# Meeting an aromatic surface with a polar rim: a nanobody against a fibrillin-domain protein

A flat, greasy patch studded with aromatic rings is easy to cover and hard to cover well. The binder must fill the spaces between the rings with nonpolar side chains, yet also satisfy the polar and charged groups at the edge. This site poses exactly that problem. The target is a plastid lipid-associated protein/fibrillin conserved domain-containing protein from *Fistulifera solaris*, and the binder is a nanobody. Both the structures and the verdicts on binding are computed from models; none of it has been measured.

Target sequence: MPSRKSVAFLLVWSFISTSCQAFNVLQRVSPKAPLKQQLLQLCRQKPERATIESYVDQLAPLSPVQATAASPLLQKKWKLQYTTEKEINLFIDQGWSPPGSIYQIIDGNRLENCIPFVNGGSLGVQGTLSIPDRAGQRTNFVFSEATLDLGRWGSYRIPPVGQGWFDTLYLDRDLRIDINSRNDLLICTAER

Starting nanobody: EVQLLESGGGLVQPGGSLRLSCAASGRTFSRLLIGWFRQAPGKGREFVATIFVPFSATYYGDSVKGRFTISRDNSKNTAYLQMNSLRAEDTAVYYCAALATVEDDSGNYNSLDYWGQGTQVTVSS

Predicted starting complex, target first:
């Protein structure tokens, strides 16, 4: 039997707040476009947190959406470009999950997180979202179910224990920047 | 490259116990998905047990849950399978197996499976 503490700990830390993507600036020059492009390029270079935070501090006031939690722009598949969450980075650093492959789907009040594995397996986690107030940045979540698929090495349904919140500090159609209840930073891009 | 060498098999009576060992050589033992499979004559390989390193969690096939315990000792580069309450249907060649992750020259990640030579376990009255 898998350890409930080990799985619940990783699920809470890994999926309190996840997913970001690269932005596209096709026919526009705006004051924020060089910052977004520079941030996403930096995310590919294993940057120090402080350097990332400098870009986040400049981008957050430029967010086209201020009440981000209620925005329909959240309703999509988000790919993770950068995080400070140690557990997610462990999967990447050990080669279990390719960089850029981790994603989150938000669909109504439903949340699905996925860490795909190179052997064709995955860790999938599902949860439910709620918004504590309509004008804010905060989304609350509660995890309900997790499945660890190890391919020929077995597939296991795990009841996750976890809840938390994330504040979406910047949101446009292509880029999402969150800080979560564990003080972890996440930068995500939309997948079309 | 990872090499796996099993030991500890043998003849045992029903209800008895055995402890299998799998010595791994290579630079990445602590990062491997490591486990045990078994193959009875004329049958395919059946999953027995594994340790999933990111969680440090153990998982078992339905036929052995509650009777078998997998563990590892990273200081000895060795995984163990403690088999208790053995039954005739546990008779098989037991293989240590490992899955390692490898980044190729193009930056793509792949997985590679490694297998030991096998050790015979025979449960007979």
């Amino acid at each position: 039997m898998p350890s409930r503490k080990s799985v619940a700990f990783l699920l809470v830390w890994s999926f309190i707040s996840t997913s970001c993507q690269a932005f596209n600036v096709l026919q526009r020059v705006s004051p924020k476009a060089p910052l977004k492009q520079q941030l996403l390029q930096l995310c590919r270079q294993k940057p120090e947190r402080a350097t990332i935070e400098s870009y986040v501090d400049q981008l957050a006031p430029l967010s086209p959406v201020q009440a981000t939690a209620a925005s329909p722009l959240l309703q999509k598949k988000w790919k993770l470009q950068y995080t400070t969450e140690k557990e997610i980075n462990l999967f990447i650093d050990q080669g279990w999950s390719p960089p850029g492959s981790i994603y989150q789907i938000i669909d109504g009040n439903r949340l699905e997180n996925c860490i795909p594995f190179v052997n064709g397996g995955s860790l999938g986690v599902q949860g439910t979202l709620s918004i504590p107030d309509r004008a804010g940045q905060r989304t609350n979540f509660v995890f309900s179910e997790a499945t660890l698929d190890l391919g020929r090495w077995g597939s296991y349904r795990i009841p996750p224990v976890g809840q938390g919140w994330f504040d979406t500090l910047y949101l446009d159609r292509d880029l999402r920047i969150d800080i979560n209840s564990r003080n972890d930073l996440l930068i995500c891009t939309a997948e079309r | 490259e990872v090499q796996l060498l099993e030991s500890g098999g043998g003849l045992v009576q029903p209800g008895g116990s055995l402890r299998l060992s799998c010595a791994a050589s290579g630079r990445t033992f602590s990062r491997l998905l490591i486990g045990w499979f078994r193959q009875a004559p004329g049958k395919g390989r059946e999953f027995v047990a594994t340790i999933f390193v990111p969680f440090s969690a153990t998982y078992y096939g339905d036929s052995v849950k509650g009777r078998f315990t997998i563990s590892r000792d990273n200081s000895k580069n060795t995984a163990y399978l403690q088999m208790n309450s053995l039954r005739a249907e546990d008779t098989a060649v037991y293989y240590c197996a490992a899955l390692a992750t490898v980044e190729d020259d193009s930056g793509n990640y792949n997985s590679l499976d490694y297998w030991g030579q096998g050790t015979q376990v025979t449960v007979s009255s």

Numbering runs sequentially along each chain, not by an antibody scheme. On the target, F91, W96, F117, L148, L150, W153 and Y156 supply the nonpolar surface, while Q94, N119 and R152 bring polarity and charge. In the starting model, the binder's CDR2 residue F52 sits among F91, W96, F117, L148 and L150. CDR1 and CDR3 close around W96 and W153, with binder D113 in a salt bridge to target R152.

## 1. G35M + L99F

This mutant carries two replacements. G35, in CDR1, only grazes target W153; L99, in CDR3, lies against W96, N119 and W153. Bottom line on G35M + L99F: much poorer predicted binding, so the starting design remains the best design so far. M35 now contacts L150 and W153, while F99 keeps N119 and W153 but loses W96. The binder shifts, and T50 in CDR2 lets go of W153. Perhaps the added bulk is hard to fit beside W153, though the pair cannot say which replacement matters more.

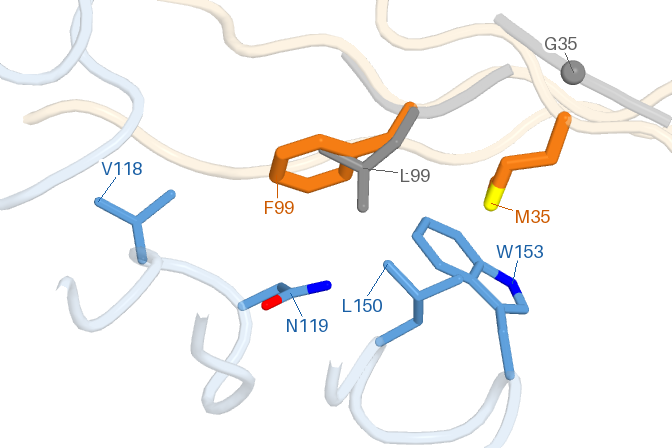
Close-up of G35M + L99F, with the old binder laid onto the new pose (old side chains gray, new ones orange, target residues blue): V118, N119, L150 and W153 are drawn. Only one of the repeated predictions is pictured each time, with dashes for its possible hydrogen bonds; the discussion ignores those that don't recur across predictions.

## 2. S111I

Here a single CDR3 replacement swaps a small polar residue for a branched nonpolar one. S111 rests against target N119. Predicted binding to the target under S111I is improved, and this mutant becomes the best design so far. I111 reaches W96 and V118 as well as N119, probably because its larger nonpolar side chain suits that surface better. The gain comes despite lost contacts in CDR2, where T50 leaves W153 and F52 leaves F117 and L150.

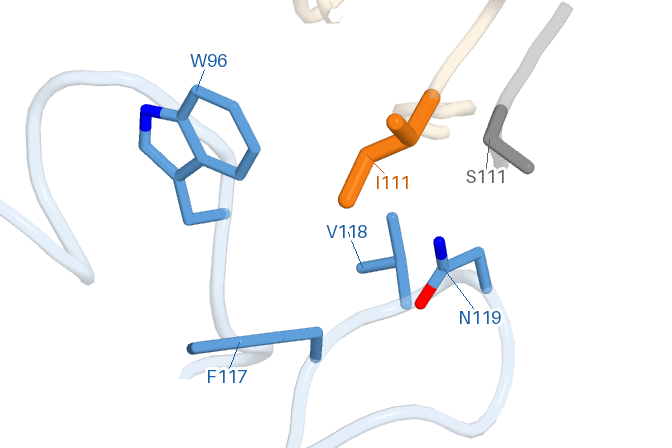
Close-up of S111I, with target residues W96, F117, V118 and N119.

## 3. L33P + I34V

Both replacements fall in CDR1. L33 contacts target W96, L150 and W153; its neighbor I34 merely brushes W153. With L33P + I34V in place, predicted binding falls, and the S111I design is kept. P33 holds on to W96 alone, while V34 makes the same slight contact as before. The likely reason is that proline offers less nonpolar surface than leucine, though the effect of I34V is not separated out.

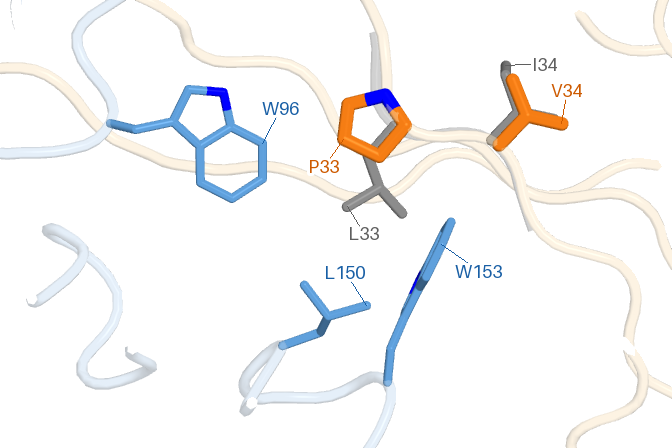
Close-up of L33P + I34V, with target residues W96, L150 and W153.

## 4. G35R + I111T

This mutant puts a long, charged side chain at G35, beside target W153, and replaces I111, which contacts W96, V118 and N119, with threonine. According to the prediction, the G35R + I111T variant binds the target far worse than the best design so far, which stays unchanged. Neither new residue settles into a reliably modelled position, so there are no new contacts to interpret. Charge near a tryptophan and a smaller, more polar residue at 111 are both plausible causes.

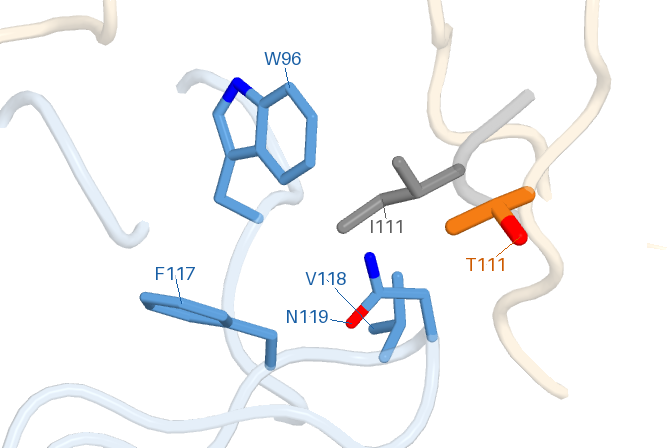
Close-up of I111T, with target residues W96, F117, V118 and N119.

## 5. L33G + L99I

In the best design so far, L33 and L99 both contact target W96, L150 and W153, one from CDR1 and the other from CDR3. This mutant strips the first to glycine and reshapes the second to isoleucine. Bottom line on L33G + L99I: poorer predicted binding, and neither replacement is carried forward. G33 retains only a faint contact with W153, and I99 keeps W96 and W153 but not L150. F52 regains L150 and P54 finds L90, which evidently does not compensate. The missing side chain at 33 is a reasonable suspect.

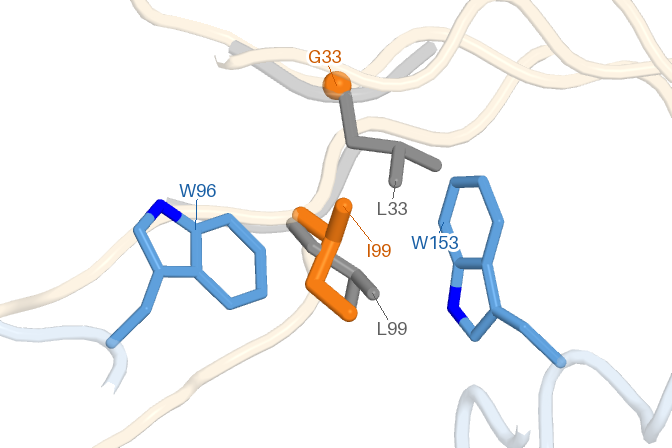
Close-up of L33G + L99I, with the old binder laid onto the new pose and target residues W96 and W153.

## 6. P54N + A100S

P54, in CDR2, lies at the margin of target Q94, and A100, in CDR3, has a marginal contact with W96. Both are replaced by polar residues. Predicted binding to the target under P54N + A100S is impaired, so the best design so far stands. N54 actually gains contacts with L90 and F91, while S100 has no lasting contact. Contact count therefore does not explain the result; one possibility is that asparagine's polar amide is poorly matched to those nonpolar neighbors.

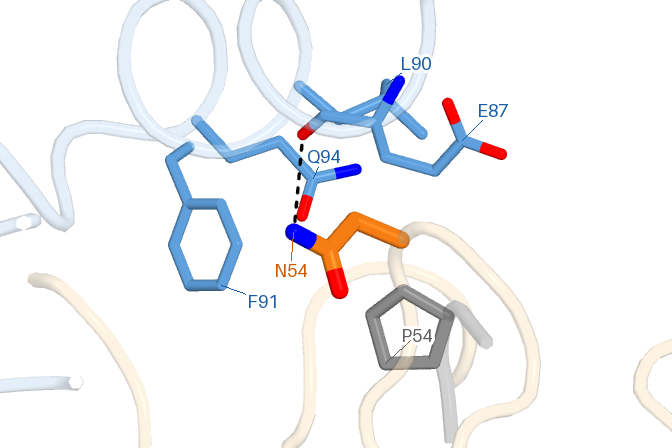
Close-up of P54N, with target residues E87, L90, F91 and Q94.

## 7. G35S + N110D

G35 returns, this time with a small polar substitute, alongside a change in CDR3, where N110 lightly meets target V118. With G35S + N110D in place, predicted binding stays level, and the best design so far is not replaced. S35 sits against W153, D110 keeps its light contact with V118, and binder D113 gains a hydrogen bond to W153. Serine is presumably small enough to be accommodated here.

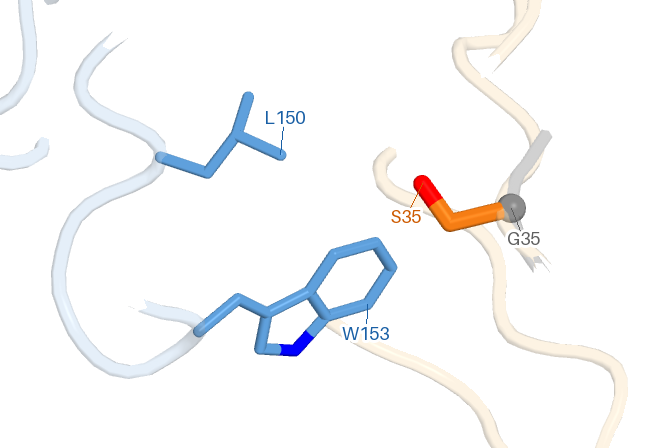
Close-up of G35S, with the old binder laid onto the new pose and target residues L150 and W153.

## 8. R31G

This mutant has one replacement, in CDR1. R31 lays its long side chain along target Q94. According to the prediction, the R31G variant binds the target worse than the best design so far, so R31 stays. G31 makes only slight contact with Q94 and W96, and a new contact between P54 and L90 does not make up the difference. Glycine has no side chain with which to cover this edge, which probably accounts for the loss.

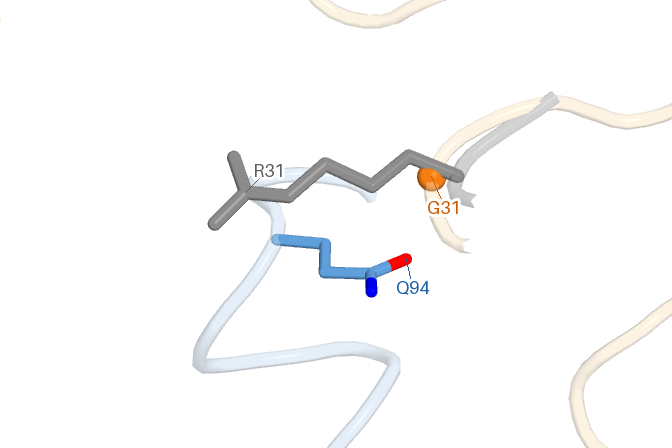
Close-up of R31G, with target residue Q94.

## 9. R31L + V102Y

The same arginine is now replaced by leucine, together with V102, a CDR3 residue with no lasting target contact. Bottom line on R31L + V102Y: improved predicted binding, making this the best design so far. L31 itself only skims W96, and Y102 still has no lasting contact. The pose shifts, however, and neighboring S30 takes over Q94 with a hydrogen bond and close packing, while its backbone bonds to W96. That new polar contact may explain the gain, but the two replacements are not separated.

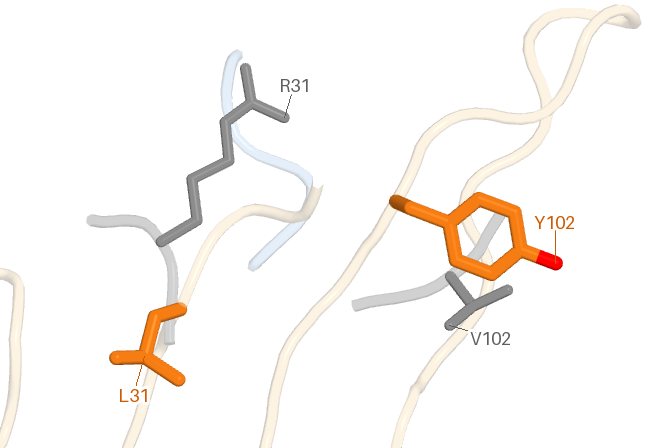
Close-up of R31L + V102Y, with the old binder laid onto the new pose; no target residue is close enough to be drawn.

## 10. S30N + T101L

S30 now holds target Q94 and W96, and the side chain of T101, in CDR3, hydrogen-bonds to the backbone of Q94 while resting on G95 and W96. This mutant replaces both. Predicted binding to the target under S30N + T101L is severely impaired, and both original residues are retained. N30 bonds to the backbone of Q94, but L101 keeps only its contacts with G95 and W96. Y109 also loses its hydrogen bond to the backbone of D93. Leucine's side chain cannot hydrogen-bond, a likely part of the cost.

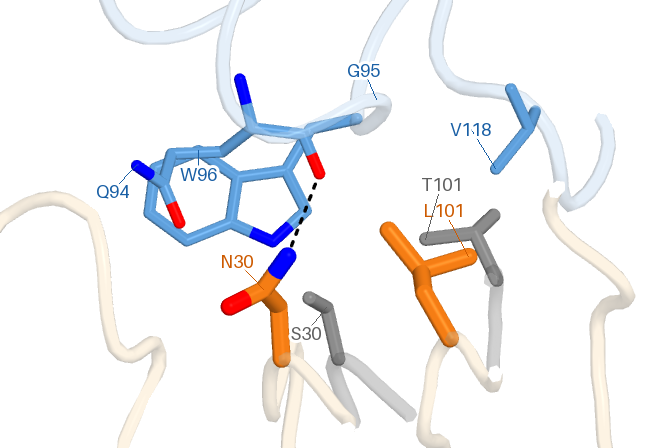
Close-up of S30N + T101L, with target residues Q94, G95, W96 and V118.

## 11. I34V + G35A

Two neighboring CDR1 residues, each in slight contact with target W153, are trimmed or extended by a small amount. With I34V + G35A in place, predicted binding falls sharply, and the best design so far is unchanged. V34 loses its contact and A35 gains one with W153, but the pose shifts: F47 and T50 leave W153, and F37 leaves R152. Those losses fit the result. Side-chain size alone does not explain it, since serine is tolerated at 35 in another pairing.

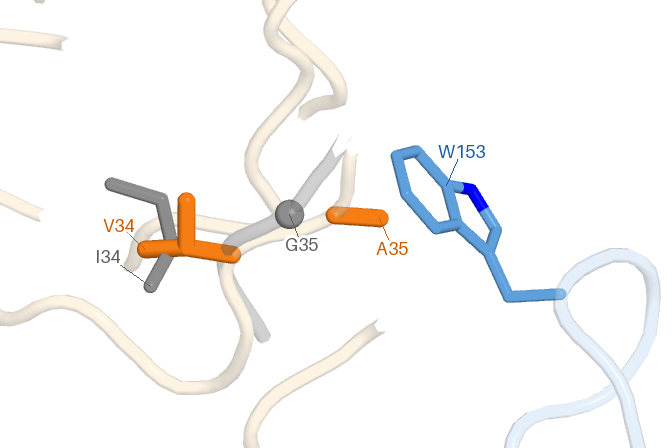
Close-up of I34V + G35A, with the old binder laid onto the new pose and target residue W153.

## 12. L99D + I111Y

Both replacements are in CDR3. In the current pose, L99 contacts target N119 and I111 contacts V118. According to the prediction, the L99D + I111Y variant binds the target better than the best design so far and takes its place. D99 forms a salt bridge with R152 and hydrogen bonds with N119 and W153; Y111 covers V118 and N119. The backbone of A98 also bonds to R152. An acid beside an arginine is a natural match, though the tyrosine may share the credit.

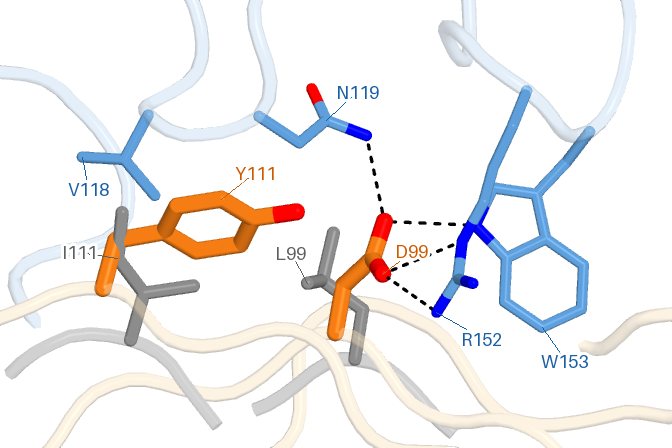
Close-up of L99D + I111Y, with target residues V118, N119, R152 and W153.

## 13. L31I + G35L

L31 now bonds to target W96 through its backbone, and G35 still only grazes W153. This mutant changes the shape of the first and adds bulk at the second. Bottom line on L31I + G35L: much poorer predicted binding, so neither is carried forward. I31 keeps the backbone bond and L35 lies against W153, yet F47 and T50 lose W153 and F37 loses R152. Bulk at 35 probably disturbs these neighbors, but the pair leaves some doubt.

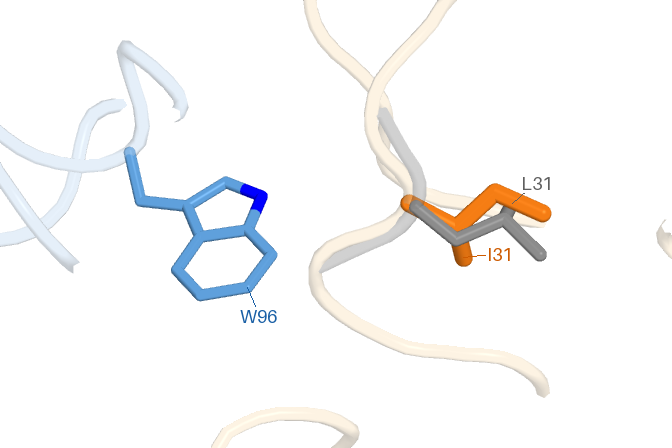
Close-up of L31I, with target residue W96.

## 14. Y59F + Y109Q

Y59, in CDR2, lies against target L148, L150 and Y156. Y109, in CDR3, hydrogen-bonds to the backbone of D93 and covers Q94 and G95. Predicted binding to the target under Y59F + Y109Q is preserved, with no improvement to carry forward. F59 keeps all three contacts, suggesting that the aromatic ring matters more than the hydroxyl. Q109 has only slight contact with D93, Q94 and G95, a loss the model seems to tolerate.

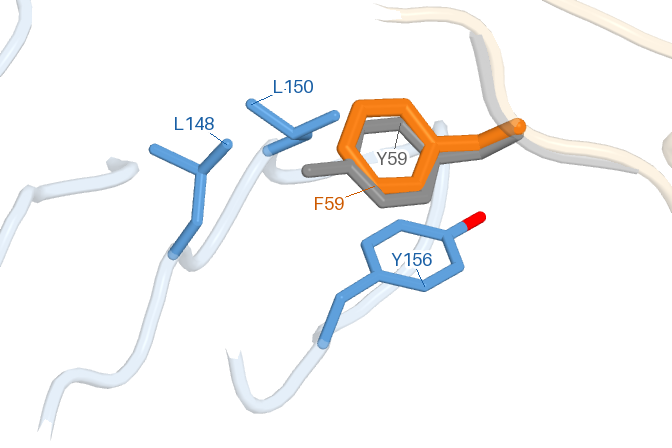
Close-up of Y59F, with the old binder laid onto the new pose and target residues L148, L150 and Y156.

## 15. L33P + D113S

Proline comes back at L33, which now contacts target L150 and W153, and serine replaces D113, the CDR3 acid lying against R152. With L33P + D113S in place, predicted binding falls, and the best design so far remains. P33 keeps W153 but not L150, S113 just reaches R152, and S30 no longer lies against Q94. Less nonpolar surface at 33 and a lost negative charge at 113 could both contribute.

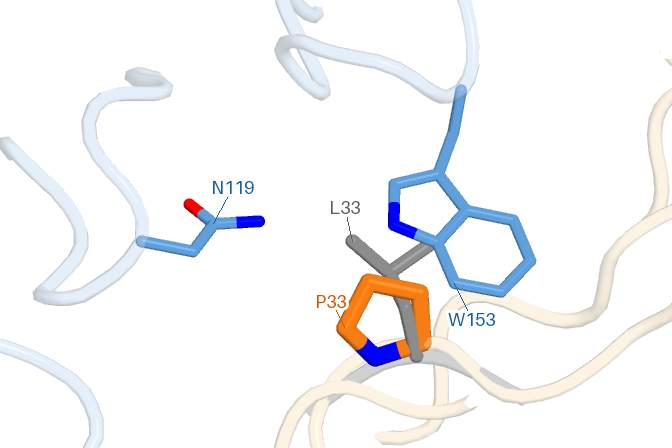
Close-up of L33P, with the old binder laid onto the new pose and target residues N119 and W153.

## 16. L32M + I34M

These two CDR1 replacements exchange one nonpolar side chain for another. L32 contacts target W96 and N119; I34 lightly meets W153. According to the prediction, the L32M + I34M variant binds the target no differently from the best design so far, which is retained. M32 keeps both contacts and adds F117, while M34 behaves as I34 did. L31 loses its backbone bond to W96. Similar nonpolar character probably makes the exchange easy.

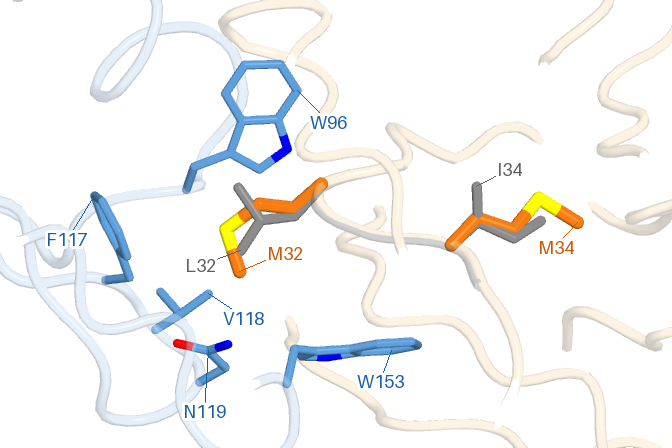
Close-up of L32M + I34M, with the old binder laid onto the new pose and target residues W96, F117, V118, N119 and W153.

## 17. A97G

The replacement removes a single methyl group in CDR3, where A97 rests against target W153. Bottom line on A97G: predicted binding is unaffected, and A97 stays. G97 makes only slight contact with R152 and W153. So small a side chain probably contributes little beside the larger residues around W153.

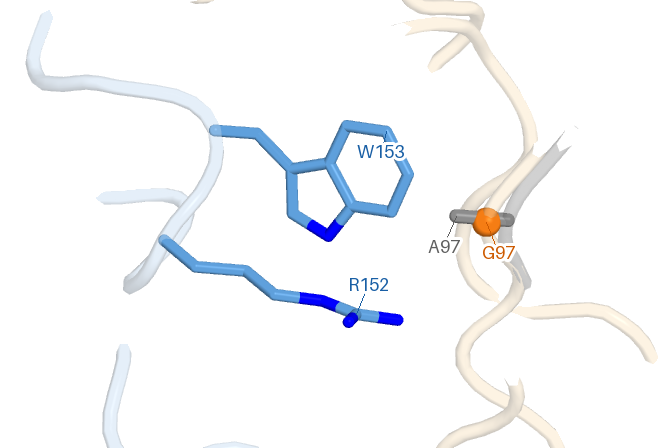
Close-up of A97G, with target residues R152 and W153.

## The final design

The best design overall is the L99D + I111Y mutant, which also carries R31L and V102Y. Its predicted binding is far better than that of the starting nanobody.

Final nanobody: EVQLLESGGGLVQPGGSLRLSCAASGRTFSLLLIGWFRQAPGKGREFVATIFVPFSATYYGDSVKGRFTISRDNSKNTAYLQMNSLRAEDTAVYYCAADATYEDDSGNYNYLDYWGQGTQVTVSS

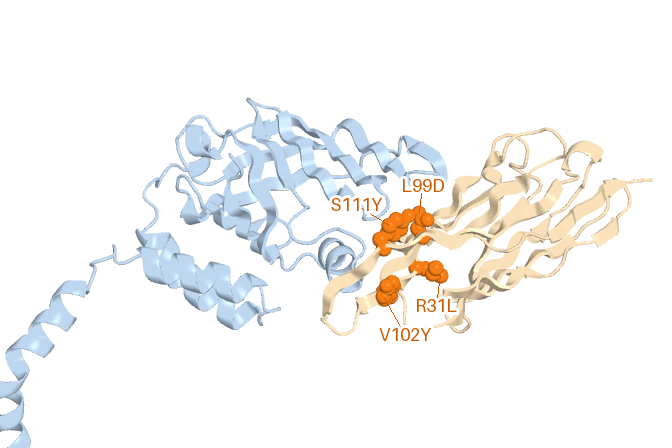
The whole final complex, with the target pale blue, the binder pale orange, and the side chains that differ from the start shown as orange spheres.

## What this target wants from a binder

The predictions favor a nonpolar core with selected polar contacts around it. At position 33, leucine suits target L150 and W153: every mutant with proline or glycine there is predicted to bind worse, though always with a second replacement. F52 and Y59 cover the strand leucines, and phenylalanine serves at 59 as well. Position 111 favors a sizeable side chain against V118 and N119. Isoleucine beats serine on its own; tyrosine does well alongside D99.

At the charged edge, an acid at 99 can meet R152 and N119, and D113 is worth keeping nearby. Along Q94, the predictions favor keeping S30 and T101, although they are tested only together. At 31, glycine alone is unfavorable, whereas leucine succeeds in company with Y102.

The clearest caution concerns position 35, beside W153. Glycine is the safe choice and serine is tolerated, but methionine, arginine, alanine and leucine all appear in mutants with large predicted losses. Each had a partner, so the pattern is strong but not proof. Positions 32, 97 and 110 look more forgiving, at least for the modest changes tried. Finally, more contacts do not guarantee better predicted binding: what matters is whether a new side chain suits its surroundings and leaves its neighbors in place.